Side-chain swaps in a minibinder for the UPF0102 protein ADN00_15205

A tryptophan on a strand marks one side of the site on ADN00_15205, a UPF0102 protein from Chloroflexota. Beside it runs a helix bearing both hydrophobic and charged residues. All structures and binding outcomes here come from calculation, not experiment.

Target sequence: MKRTKQQTGRIGEQLAADFLTRQGFEIAGRNVRTSSGEIDLLARRGDLLVFVEVKTRTSTRFGFPEEAITPKKMARMMACAEEYLQNHAECDQEWRLDVISILAENSRNDPQIEWFENVFS

Starting binder: MSRRRRRRRRIRAELKMGFRAWLRRYLYRYYPDYEEMSRAELVALIKEMFEEDDDDDDDDFEFLMELFLRFLQ

The 73-residue binder has three helices, the first making most of the contacts. Each candidate is compared with the parent sequence, the best design up to that point.

The first candidate has glutamate in place of Asp53, and predicted binding is about unchanged. The longer acid, on binder helix 2, still touches target Thr70 but gives up the hydrogen bond to it and the packing on Lys72. The swap is not kept.

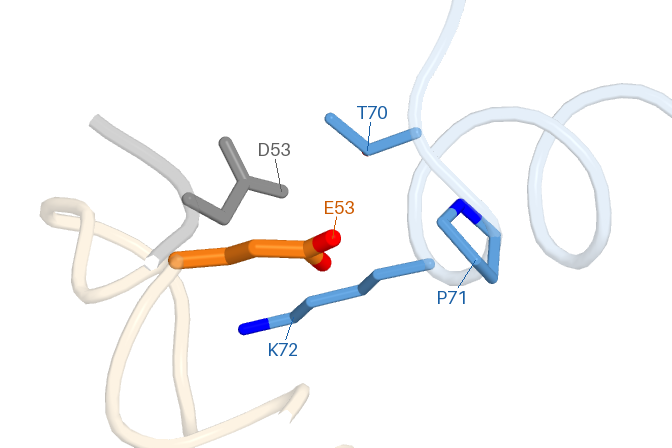
Glutamate in place of Asp53 near target Thr70, Pro71 and Lys72, with the old side chain gray, the new one orange and target residues blue. Dashes in these pictures mark polar contacts in a single prediction; the description keeps to bonds found in a majority of the models.

Valine in place of Leu15, arginine in place of Ala21 and glycine in place of Asp55 together rank about level with the parent sequence, which stays. In helix 1, the smaller valine retains target Met78, Glu82 and Trp95 but loses Ala81 and Phe120. Arg21 adds a hydrogen bond to the target's Phe120 backbone, so gains and losses may cancel. Loop position 55 only grazes the target either way.

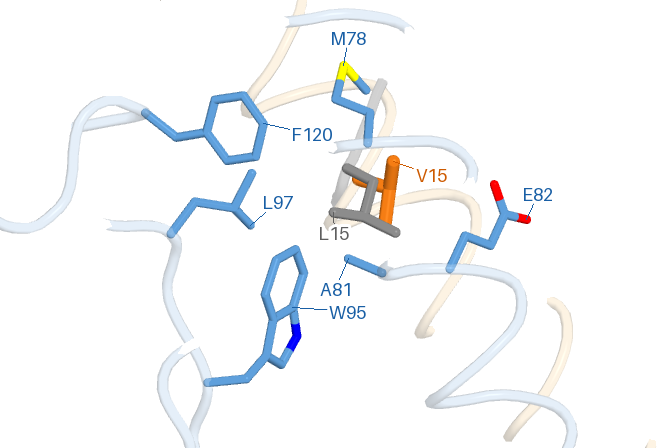
Valine in place of Leu15 among target Met78, Ala81, Glu82, Trp95 and Phe120.

With methionine in place of Arg12, leucine in place of Phe19 and lysine in place of Asp53, predicted binding is far weaker. The model cannot place this binder reliably. The swaps remove a salt bridge to target Glu82, shrink a hydrophobic contact and put a positive charge near target Lys72, and any of these could contribute.

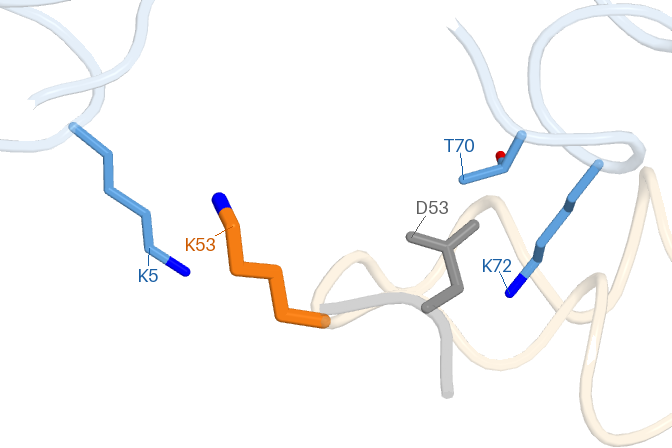
Lysine in place of Asp53, overlaid on the parent's pose, with target Lys5, Thr70 and Lys72.

A candidate carrying valine in place of Ile11, tryptophan in place of Asp53 and serine in place of Leu64 ranks far lower. The original residues rest on target Leu85 and Gln86, Thr70 and Lys72, and Pro71, respectively. No dependable pose emerges to show which disruption matters.

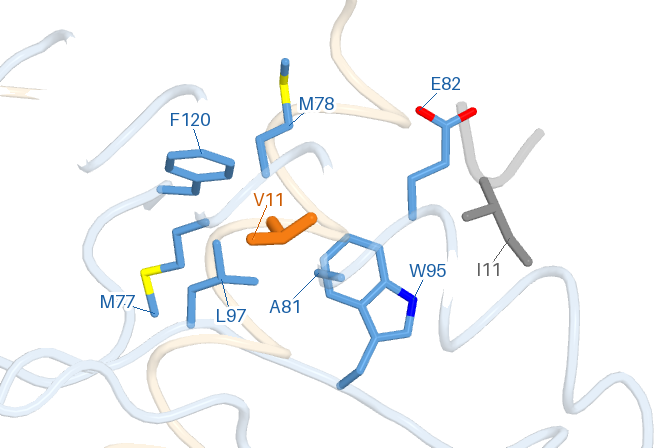
Valine in place of Ile11, overlaid on the parent's pose, with target residues including Met78, Glu82 and Trp95.

Glutamate in place of Phe19 is predicted to weaken binding greatly. The phenylalanine, midway along helix 1, lies against target Met74, Ala75, Met78 and Phe120, and the variant has no trustworthy pose. Burying a carboxylate on this nonpolar surface would cost it its water without supplying a partner, a likely explanation.

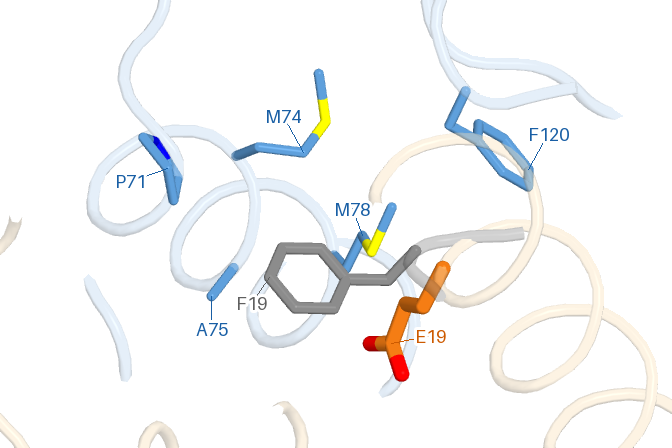
Glutamate in place of Phe19 beside target Met74, Ala75, Met78 and Phe120.

The next candidate combines lysine in place of Glu14, arginine in place of Ala21 and alanine in place of Phe71, and it outperforms the parent sequence in silico. Lys14 preserves the packing on target Trp95 and adds a hydrogen bond to its backbone. Arg21 reaches the target's tail, bonding to the Phe120 backbone and touching Ser121. Binder position 71 has no stable contact in either form. Long basic side chains suit exposed backbone carbonyls, though no single swap can be credited. All three are carried forward.

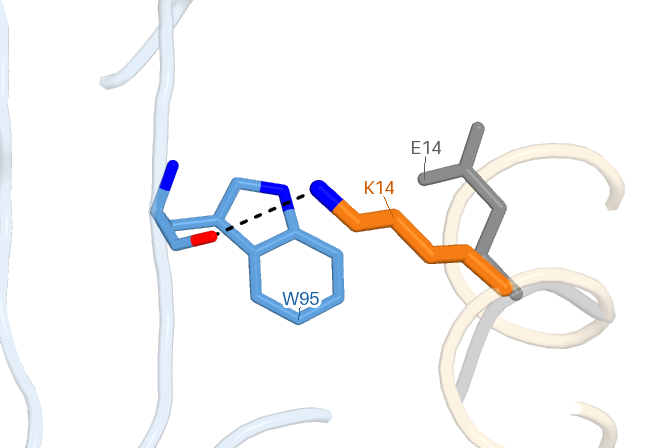
Lysine in place of Glu14 next to target Trp95.

Predicted binding is stronger with isoleucine in place of Phe68, and this becomes the parent sequence. The helix 3 residue stays on target Pro71 but leaves Ala75, while binder Leu15 gains target Ala81, Phe63 gains Ala79, and Asp60 replaces Asp55 in pairing with Arg76. The smaller side chain may let the neighboring helices settle more closely.

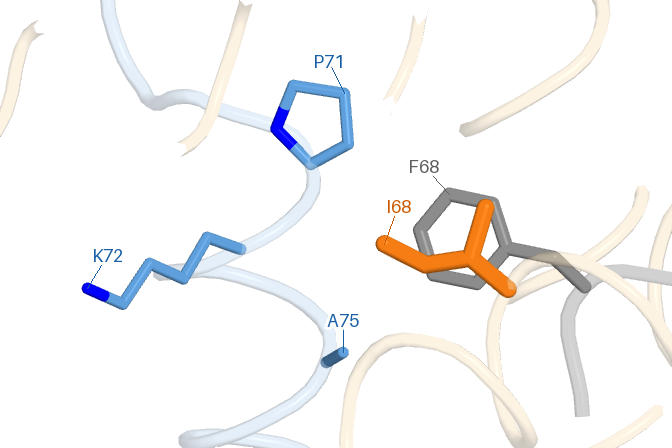
Isoleucine in place of Phe68 near target Pro71, Lys72 and Ala75.

Tyrosine in place of Arg12, phenylalanine in place of Arg25 and arginine in place of Tyr30 make the binder less likely to bind, by the model. Tyr12 touches target Glu82 without the former salt bridge, and Phe25 cannot make arginine's hydrogen bonds to the target's Val119 and Ser121 backbone. A new salt bridge from Arg30 to target Glu67 apparently fails to compensate.

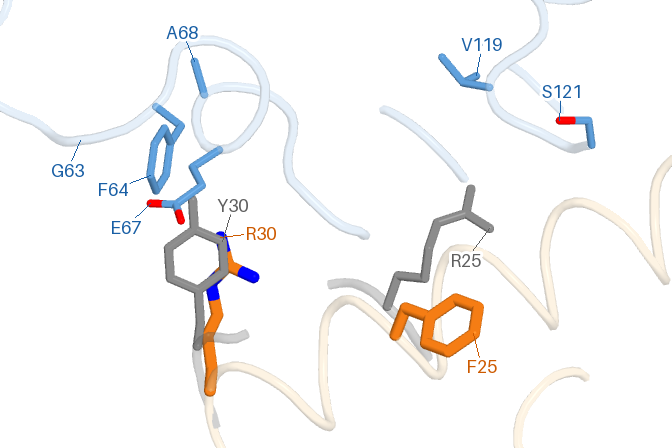
Arginine in place of Tyr30 and phenylalanine in place of Arg25, with target Glu67, Val119 and Ser121.

The candidate with leucine in place of Gly18, serine in place of Arg25 and methionine in place of Tyr26 ranks lower. Met26 keeps target Pro71, but serine seems too short to reach the tail. Leu18 newly packs on target Trp95 and Phe120, while binder Leu15 and Arg21 lose their hold on Phe120, suggesting that the added bulk displaces existing contacts.

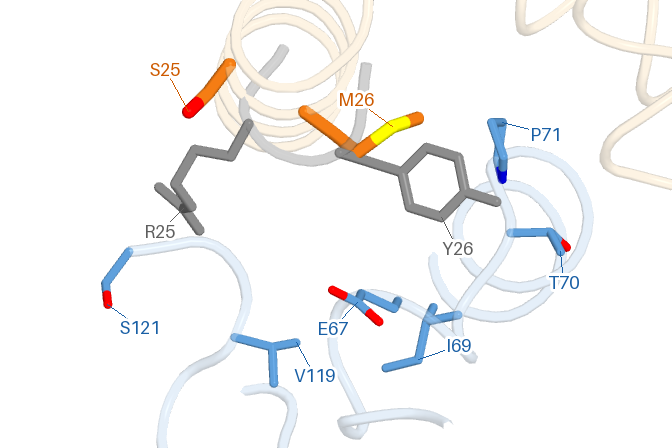
Methionine in place of Tyr26 and serine in place of Arg25, with target Pro71, Val119 and Ser121.

Alanine in place of Val43, glutamate in place of Asp53 and aspartate in place of Phe61 are together predicted to strengthen binding. Asp53 only brushes target Lys72 in this parent, whereas Glu53 packs there and hydrogen-bonds to Thr70. Asp61 forms a salt bridge with Lys72 where phenylalanine had no lasting contact, and position 43 stays off the interface. Glu53 alone was neutral earlier, so the gain may depend on its companions or the changed background. This candidate is the new parent sequence.

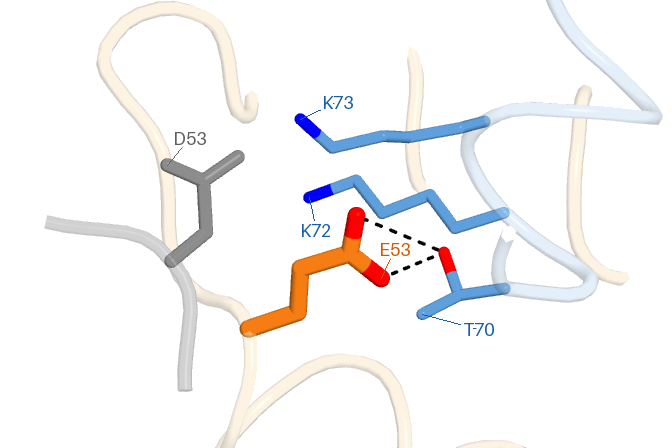
Glutamate in place of Asp53 beside target Thr70, Lys72 and Lys73.

With valine in place of Arg7, alanine in place of Phe50 and methionine in place of Leu64, the design underperforms in silico. Arg7, early in helix 1, hydrogen-bonds to the backbone of target Leu85, His88 and Cys91 and pairs with Asp92, whereas valine merely touches Cys91. Ala50 nearly loses target Lys72, while Met64 keeps leucine's partners. The first two swaps are therefore the likelier causes.

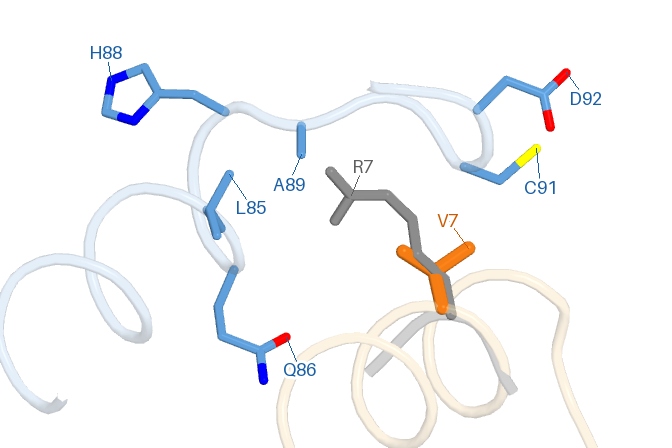
Valine in place of Arg7 near target Leu85, His88, Cys91 and Asp92.

Isoleucine in place of Leu15 gives weaker predicted binding. It keeps target Met78, Glu82 and Trp95 but loses Ala81 and Phe120, perhaps because branching near the backbone fits this hollow less well. Valine lost the same contacts with no net penalty, although in another parent and alongside other swaps.

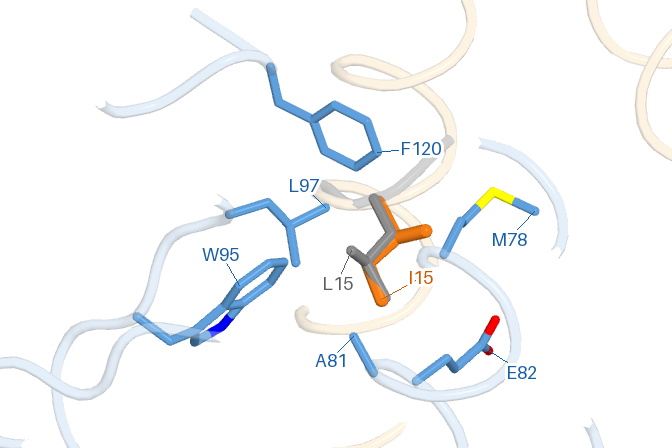
Isoleucine in place of Leu15 among target Met78, Ala81, Glu82, Trp95 and Phe120.

A combination of phenylalanine in place of Tyr30, glutamate in place of Asp55 and glutamate in place of Leu64 ranks lower. Phe30 shifts from target Pro65 and Ala68 to Glu66 and Glu67, and Glu55 loses a marginal contact. Glu64 forms a salt bridge with target Arg76, but binder Met49 leaves target Pro71 and binder Ile68 leaves Ala75. The charge may unsettle nearby hydrophobic packing.

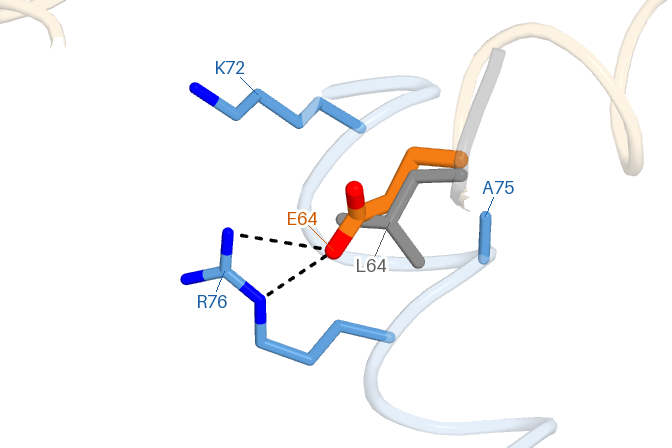
Glutamate in place of Leu64 against target Lys72, Ala75 and Arg76.

Glutamine in place of Arg12 leaves predicted binding much the same and is not adopted. A hydrogen bond to target Glu82 replaces the salt bridge, suggesting that a neutral polar partner suffices.

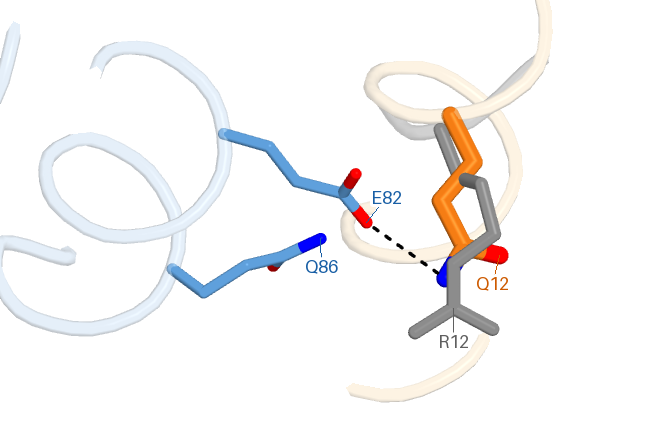
Glutamine in place of Arg12 near target Glu82 and Gln86.

The ranking hardly moves with lysine in place of Arg21, so the parent sequence stands. Lysine loses the bond to the target's Phe120 backbone and only skims Ser121, implying that these contacts add little individually.

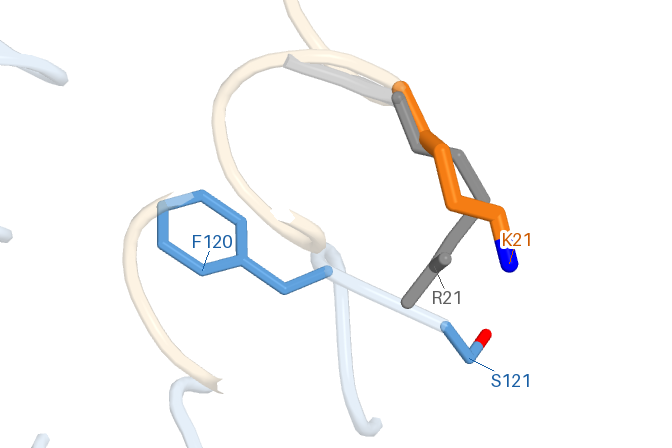
Lysine in place of Arg21 beside target Phe120 and Ser121.

Leucine in place of Glu53, asparagine in place of Asp61 and phenylalanine in place of Leu67 yield a candidate far less likely to bind, by the model. Leu53 loses target Thr70 and Lys72, and Asn61 reduces the Lys72 salt bridge to a hydrogen bond. Phe67 still packs on target Met78. Removing both acids beside the lysine is a plausible cause, although the larger ring may contribute.

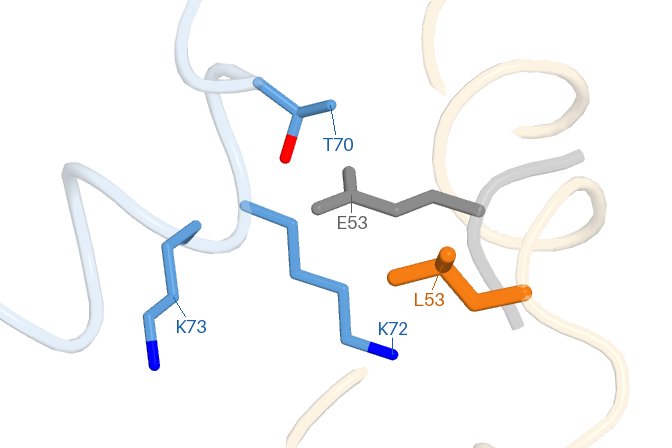
Leucine in place of Glu53 near target Thr70, Lys72 and Lys73.

With isoleucine in place of Asp57, the candidate performs about equally in silico and is set aside. This loop position loses its backbone hydrogen bond to target Arg76, a contact that appears dispensable.

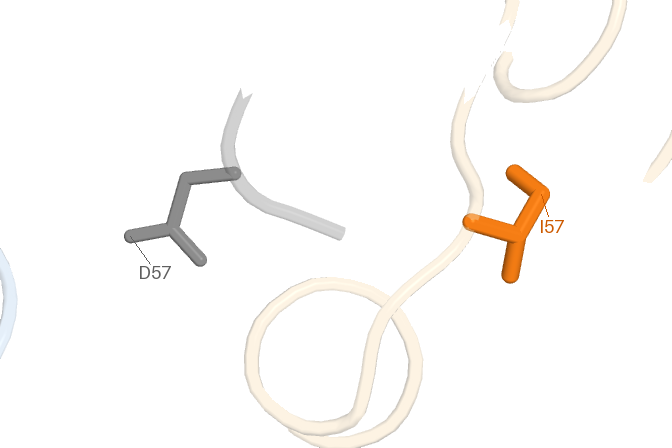
Isoleucine in place of Asp57, with the parent overlaid on the new pose and no target residue near enough to draw.

Isoleucine in place of Leu15, methionine in place of Phe19 and isoleucine in place of Phe50 are predicted to weaken binding. Ile15 again loses target Ala81 and Phe120, Met19 retains only Met78, and Ile50 still meets Lys72. The central packing thins, but Ile15 is unfavorable by itself, so the share of the other swaps is unclear.

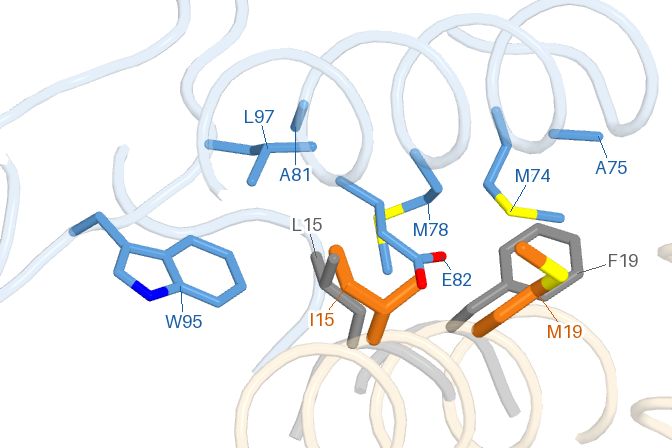
Isoleucine in place of Leu15 and methionine in place of Phe19, with target Met74, Ala75, Met78, Ala81 and Trp95.

The best design carries Lys14, Arg21, Ala43, Glu53, Asp61, Ile68 and Ala71. It ranks far higher than the starting binder, with a confidently predicted interface.

Final binder: MSRRRRRRRRIRAKLKMGFRRWLRRYLYRYYPDYEEMSRAELAALIKEMFEEEDDDDDDDDEFLMELILRALQ

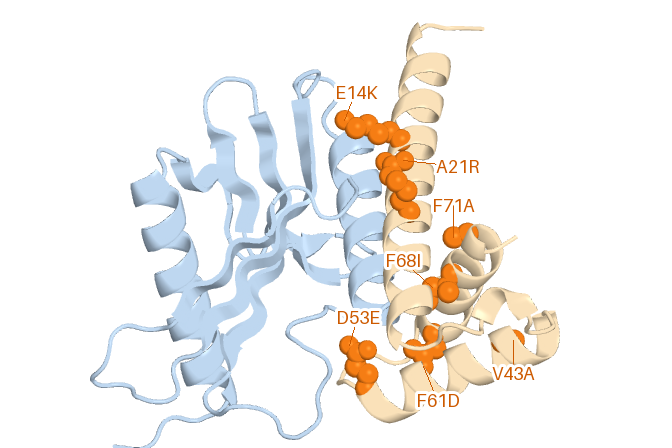
The final complex, with the target pale blue, the binder pale orange and side chains that differ from the start as orange spheres.

The predictions favor a hydrophobic center on helix 1, with Leu15 and Phe19 covering the target surface formed by Met74, Met78, Trp95 and Phe120. Binder Trp22, whose role is untested, extends this patch to target Pro71, where isoleucine is preferred over phenylalanine at binder position 68. Around the center, the favored designs keep Arg7 and Arg25 to bond with target backbone, Lys14 against target Trp95, and acids at positions 53 and 61 facing target Lys72, though this evidence comes from combined swaps. Positions 12, 21 and 57 accept the single substitutions tried. The clearest things to avoid are an acid at 19 and isoleucine at 15. Less certainly, the predictions also disfavor bulk at 18, polar residues at 64 and the loss of negative charge around target Lys72.